Engineer: The site on large ribosomal subunit protein mL53, from Oomycota, mixes acidic side chains with a few basic and nonpolar ones, spread over helices and a terminal loop. A nanobody has to cover the nonpolar parts without stranding the charges.

The target is: MAARDVIRFLKKAEISFSSFDSRATGACEFYRQLNATKTKKVNPKCEVVYNVAVHGKSDPLIKLTFINDKQEKYHVPGRDVRDIFNDIEYHCSQIESDLEAQGKSMD

The starting nanobody is: EVQLVESGGGLVQPGGSLRLSCAASGFSVSLRLLSWVRQAPGKGLEWIGRIESEGDIYYNPSLKSLVTISRDNSKNTLYLQMNSLRAEDTATYYCARARILSGELAYWGQGTTVTVSS

Analyst: Computation, with no measurement behind it, supplies both the structures and the verdict on whether a change strengthens, weakens or maintains binding. Numbering runs sequentially along each chain, following no antibody scheme. Each mutant is made from, and compared with, the best design so far, the incumbent.

Engineer: Take arginine 32 to threonine, in the binder's CDR1. The arginine forms salt bridges with target Glu96 and Asp107, but lies near the like charge of target Arg8. What happens?

Analyst: The mutant is inferior by the score, and no reliable pose emerges. Threonine is probably too short to reach those partners.

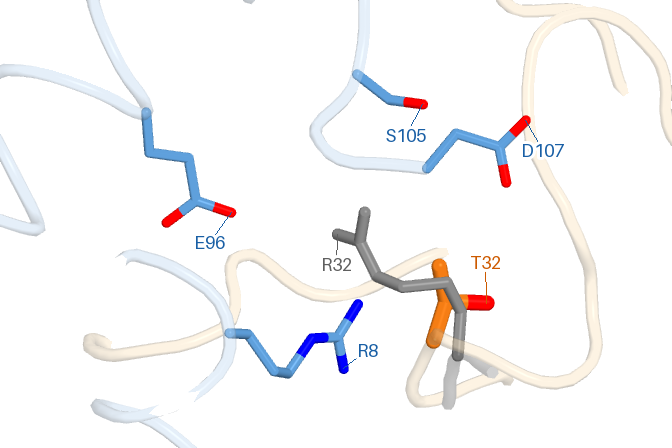
Arginine 32 to threonine, with the old side chain gray, the new one orange, and target Arg8, Glu96, Ser105 and Asp107 blue. These views use one predicted model apiece and draw its polar contacts as dashes; some don't hold up in repeat predictions, and the text doesn't count them.

Engineer: What about leucine 31 to proline with tyrosine 107 to arginine? Binder Leu31 touches target Asp107 and hydrogen-bonds through its backbone to target Arg8. Binder Tyr107, in CDR3, rests on target Glu100 and bonds to the backbone of target Lys104.

Analyst: This pair is superior by the score and becomes the incumbent. Pro31 keeps the backbone bond, while Arg107 forms a salt bridge with Glu100 and bonds to its backbone. Binder Arg97 also replaces binder Arg99 in pairing with Glu100. Added positive charge plausibly suits this acidic patch, though this mutant cannot separate the changes.

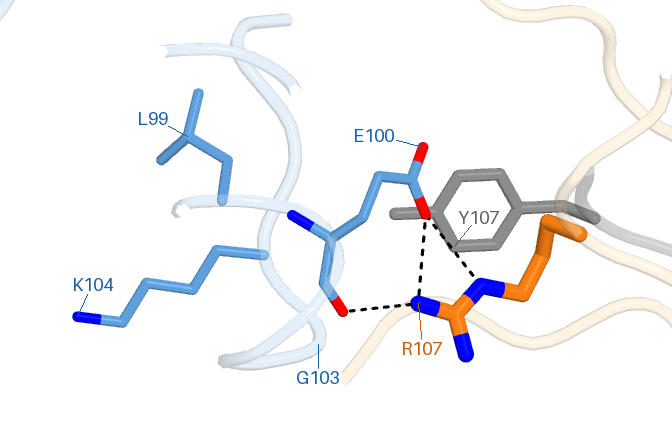
Tyrosine 107 to arginine, beside target Leu99, Glu100, Gly103 and Lys104.

Engineer: And phenylalanine 27 to leucine with glutamate 54 to glutamine? The phenylalanine, in CDR1, only grazes target Ser105. The glutamate, in CDR2, forms a salt bridge with target Arg4.

Analyst: By the score it is far inferior, and its placement is uncertain. Losing the charge pair may matter, or the phenylalanine may support its loop's shape.

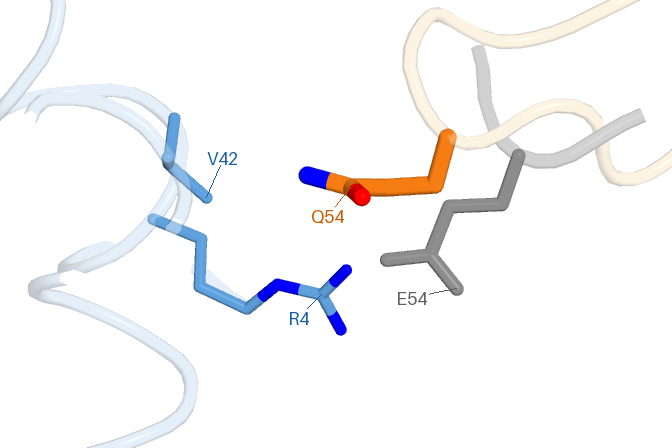
Glutamate 54 to glutamine, with target Arg4 and Val42.

Engineer: In CDR3, binder Arg97 pairs with target Glu100 and hydrogen-bonds to target Ser105. How does arginine 97 to aspartate fare?

Analyst: It is far inferior by the score, with no dependable structure. A short acid probably cannot reach Ser105 and may repel Glu100.

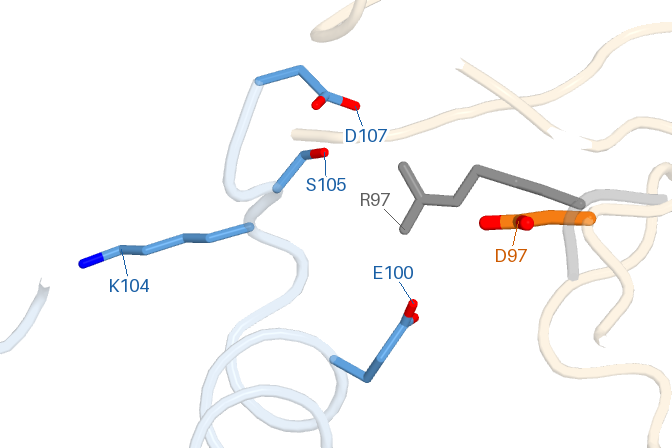
Arginine 97 to aspartate, laid onto the earlier design's pose, with target Glu100, Lys104, Ser105 and Asp107.

Engineer: Consider leucine 101 to threonine with arginine 107 to tyrosine. The leucine, in CDR3, lies against target Asp5, Phe9, Glu89, Cys92 and Ser93, and the arginine holds target Glu100.

Analyst: That combination comes out far inferior by the score and cannot be placed with confidence. It removes both nonpolar surface and a salt bridge, so from this mutant alone either could be responsible.

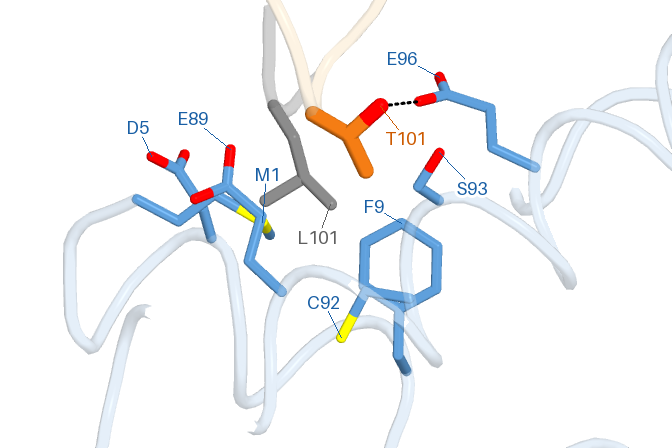
Leucine 101 to threonine, among target Phe9, Glu89, Cys92, Ser93 and Glu96.

Engineer: What if the only change is arginine 107 to asparagine, replacing that partner of target Glu100?

Analyst: The mutant is far inferior by the score. Its contacts are uncertain, but a shorter, neutral side chain cannot form the salt bridge, suggesting that reach or charge matters here.

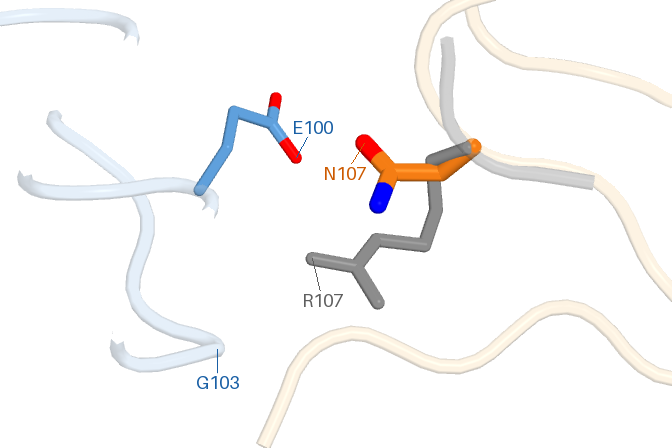
Arginine 107 to asparagine, laid onto the earlier design's pose, near target Glu100 and Gly103.

Engineer: Binder Arg32 still pairs with target Glu96 and Asp107. What does arginine 32 to asparagine do?

Analyst: It gives a design far inferior by the score, without a trustworthy pose. Like threonine, asparagine may be too small to fill the space.

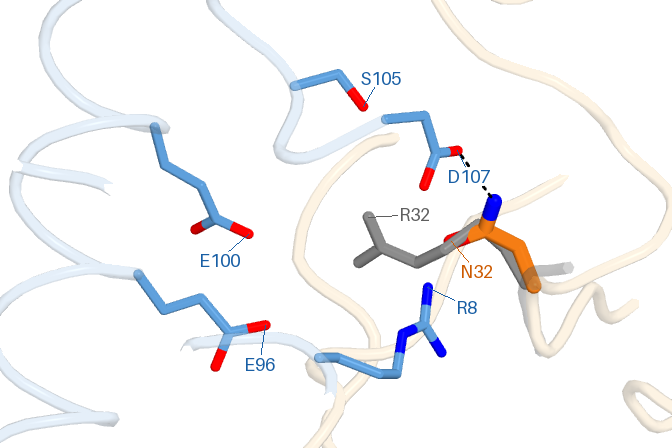
Arginine 32 to asparagine, with target Arg8, Glu96, Ser105 and Asp107.

Engineer: How about glutamate 54 to tryptophan, at the salt bridge to target Arg4?

Analyst: By the score, that is inferior. The ring lies against target Arg4 and Val42, but this packing apparently fails to repay the lost charge pair.

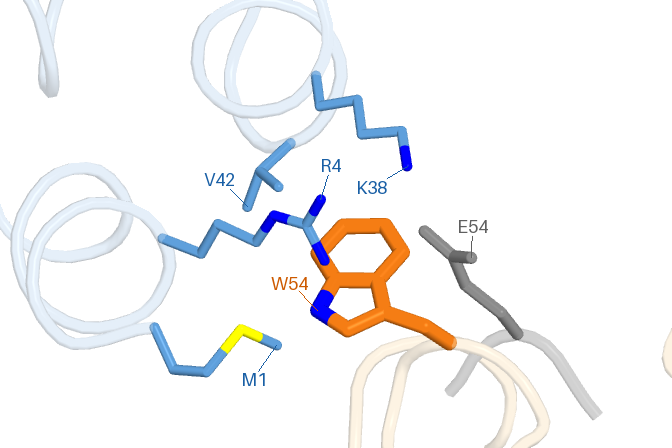
Glutamate 54 to tryptophan, near target Met1, Arg4, Lys38 and Val42.

Engineer: And arginine 99 to glutamine? This CDR3 arginine leans on target Glu96 and hydrogen-bonds to target Ser97.

Analyst: The mutant is inferior by the score. Gln99 still touches Glu96 but loses the bond to Ser97. Arginine's length and charge probably suit this acidic helix better.

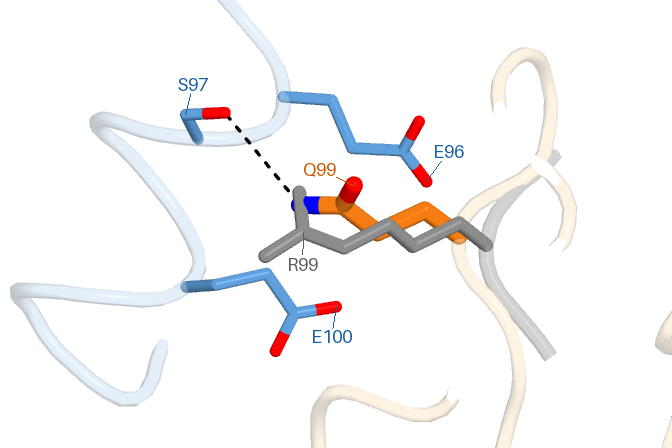
Arginine 99 to glutamine, beside target Glu96, Ser97 and Glu100.

Engineer: Take serine 28 to arginine with isoleucine 100 to leucine. The serine, in CDR1, has no consistent partner. The isoleucine, in CDR3, nestles among target Asp5, Arg8, Phe9, Glu96 and Met106, with its backbone bonded to Glu96.

Analyst: Together they are far inferior by the score, and the pose is unresolved. Leucine's different branching may fit poorly, or the new arginine may interfere.

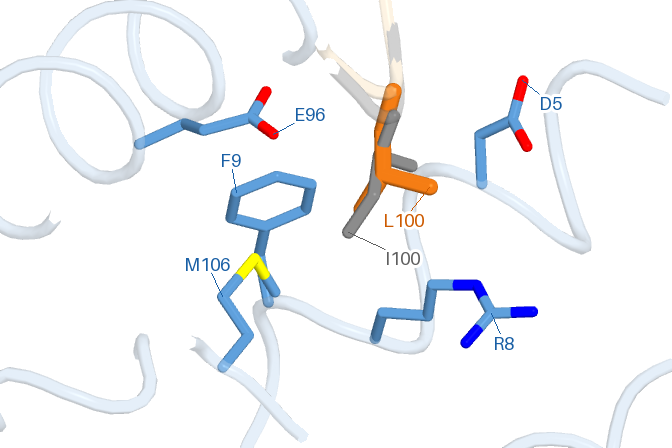
Isoleucine 100 to leucine, among target Asp5, Arg8, Phe9, Glu96 and Met106.

Engineer: What about leucine 101 to threonine alone? The leucine still touches target Asp5, Phe9, Glu89, Cys92 and Ser93.

Analyst: Superior by the score, this becomes the incumbent. Thr101 keeps Phe9, Cys92 and Ser93, trades Asp5 and Glu89 for target Met1 and Glu96, and hydrogen-bonds to Glu96 through both backbone and side chain. Those bonds plausibly explain the gain, although neighbouring contacts also shift and binder Arg97 loses its salt bridge. The earlier Thr101 mutant differs from this one only by having tyrosine at binder position 107, which points to that change as its liability.

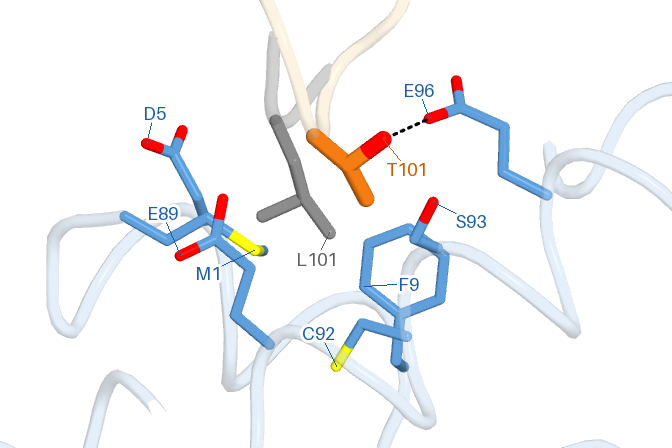
Leucine 101 to threonine, with target Met1, Phe9, Cys92, Ser93 and Glu96.

Engineer: Binder Arg32 now bonds to target Ser105 as well as pairing with Glu96 and Asp107, still close to Arg8. How does arginine 32 to lysine compare?

Analyst: It is far inferior by the score and yields no reliable complex. Positive charge alone seems insufficient, and lysine lacks arginine's broad, flat end.

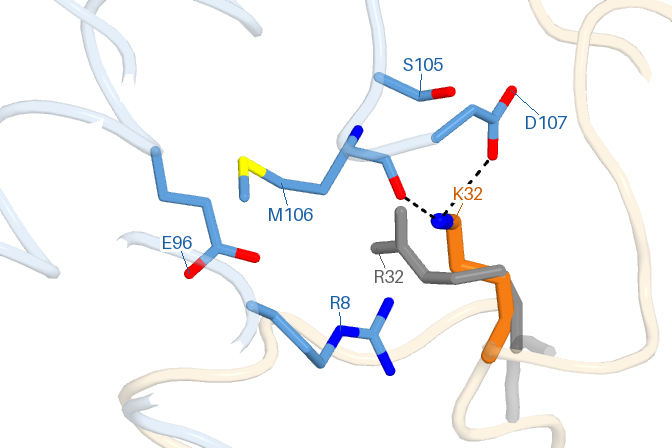
Arginine 32 to lysine, near target Arg8, Glu96, Ser105 and Asp107.

Engineer: And arginine 97 to leucine with arginine 99 to leucine? The former bonds to target Ser105. The latter bonds to target Ser93 and Ser97, rests on Glu96 and pairs with Glu100.

Analyst: The pair proves inferior by the score. Leu97 only brushes Ser105, and Leu99 touches Glu96 and Glu100 without polar bonds. Binder Arg32 also loses its salt bridge to target Asp107. The missing polar contacts are the likely cost, though neither change can be singled out.

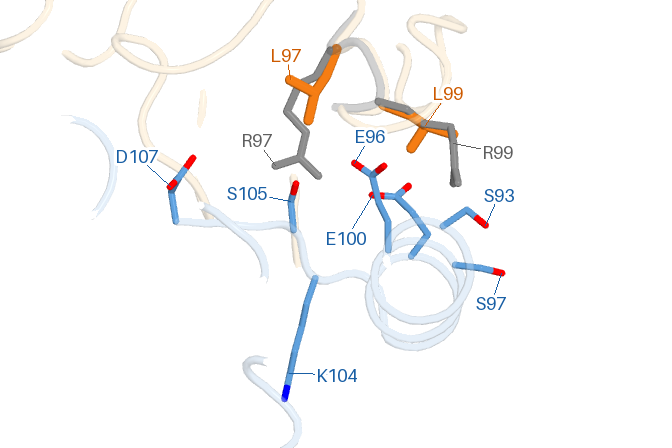
Arginines 97 and 99 to leucine, with target Ser93, Glu96, Ser97, Glu100 and Ser105.

Engineer: What of arginine 32 to tryptophan? The arginine's target partners remain Glu96, Ser105 and Asp107, with Arg8 nearby.

Analyst: This mutant is far superior by the score and takes over as incumbent. Trp32 lies against target Arg8 and Met106 and hydrogen-bonds to Asp107. The backbone of binder Ser28 also gains a bond to Asp107, and binder Arg107 gains one to the backbone of target Lys104. A large, flat, neutral ring probably fills the space and donates a hydrogen bond without repelling Arg8.

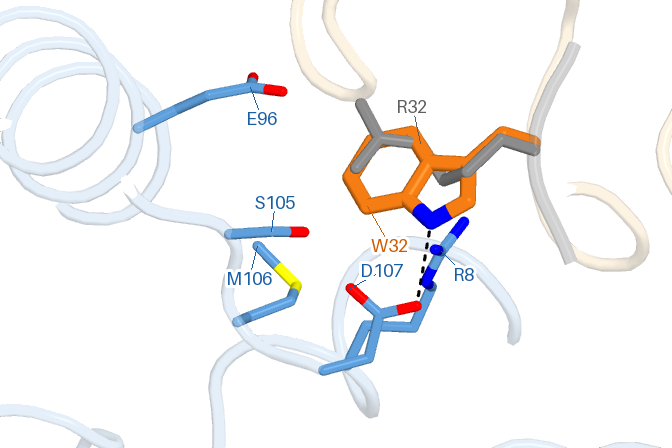
Arginine 32 to tryptophan, among target Arg8, Glu96, Met106 and Asp107.

Engineer: Binder Ile100 touches target Asp5, Arg8, Phe9 and Met106, its backbone still bonded to Glu96. What follows from isoleucine 100 to arginine?

Analyst: The result is far inferior by the score. The arginine keeps most of those contacts but brings positive charge beside Arg8, which loses its contacts with binder Pro31 and Trp32. Repulsion likely unsettles that cluster.

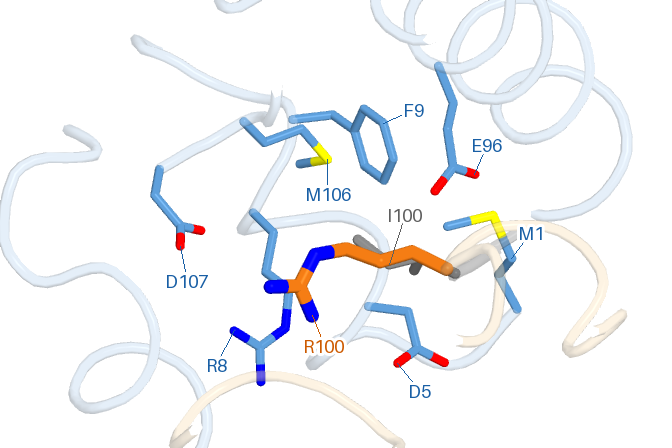
Isoleucine 100 to arginine, with target Asp5, Arg8, Phe9, Glu96 and Met106.

Engineer: How about proline 31 to aspartate with alanine 98 to asparagine? The proline's backbone bonds to target Arg8, and the alanine, in CDR3, hardly reaches target Glu96.

Analyst: By the score this mutant is inferior. Asp31 keeps the backbone bond, Asn98 finds no lasting partner, and binder Glu1 loses touch with target Gly103. These contacts do not clearly explain the decline.

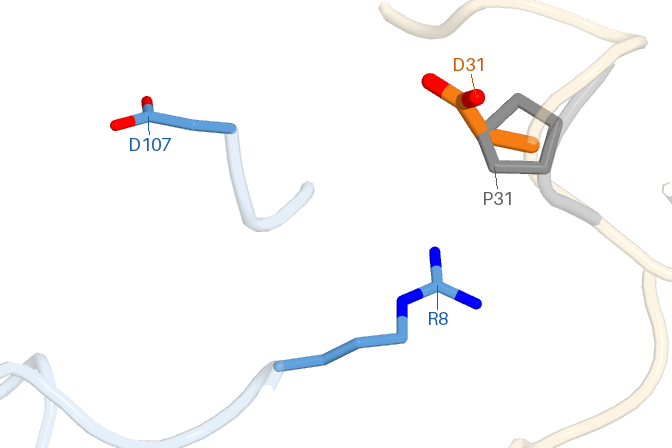
Proline 31 to aspartate, beside target Arg8 and Asp107.

Engineer: Which design ranks highest overall?

Analyst: The incumbent with leucine 31 to proline, arginine 32 to tryptophan, leucine 101 to threonine and tyrosine 107 to arginine. It is far superior to the start by the score, and its interface is predicted with confidence.

Its sequence is: EVQLVESGGGLVQPGGSLRLSCAASGFSVSPWLLSWVRQAPGKGLEWIGRIESEGDIYYNPSLKSLVTISRDNSKNTLYLQMNSLRAEDTATYYCARARITSGELARWGQGTTVTVSS

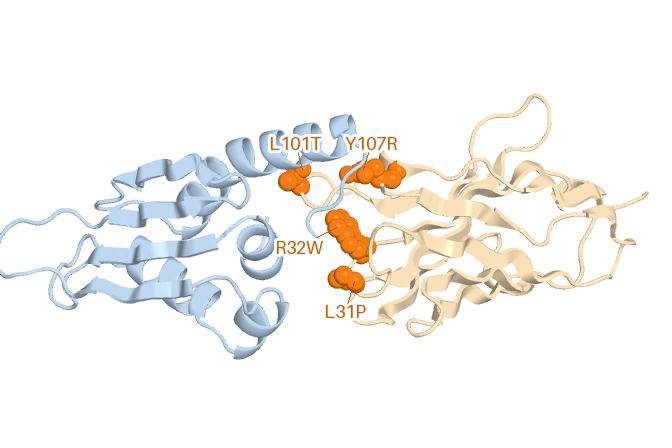
The whole final complex, with the target pale blue, the binder pale orange and side chains that differ from the start as orange spheres.

Engineer: What does this target want from a binder?

Analyst: The predictions favor neutral packing around target Arg8, Phe9 and Met106, supplied by a large aromatic hydrogen-bond donor at binder position 32 and isoleucine at 100. At binder position 101 they favor threonine, whose hydroxyl can bond to target Glu96. Arginines are preferred at binder positions 97, 99 and 107, reaching the acidic helix and the loop beyond it. The backbones of binder Val2, Ser28 and Pro31 add hydrogen bonds. Binder Glu54 is worth keeping, although its salt bridge is not among the final contacts.

They disfavor small polar residues or lysine at binder position 32, positive charge at 100, and shorter neutral or acidic replacements for the CDR3 arginines. Positive charge is expected to help near target Glu100 and to hurt beside target Arg8.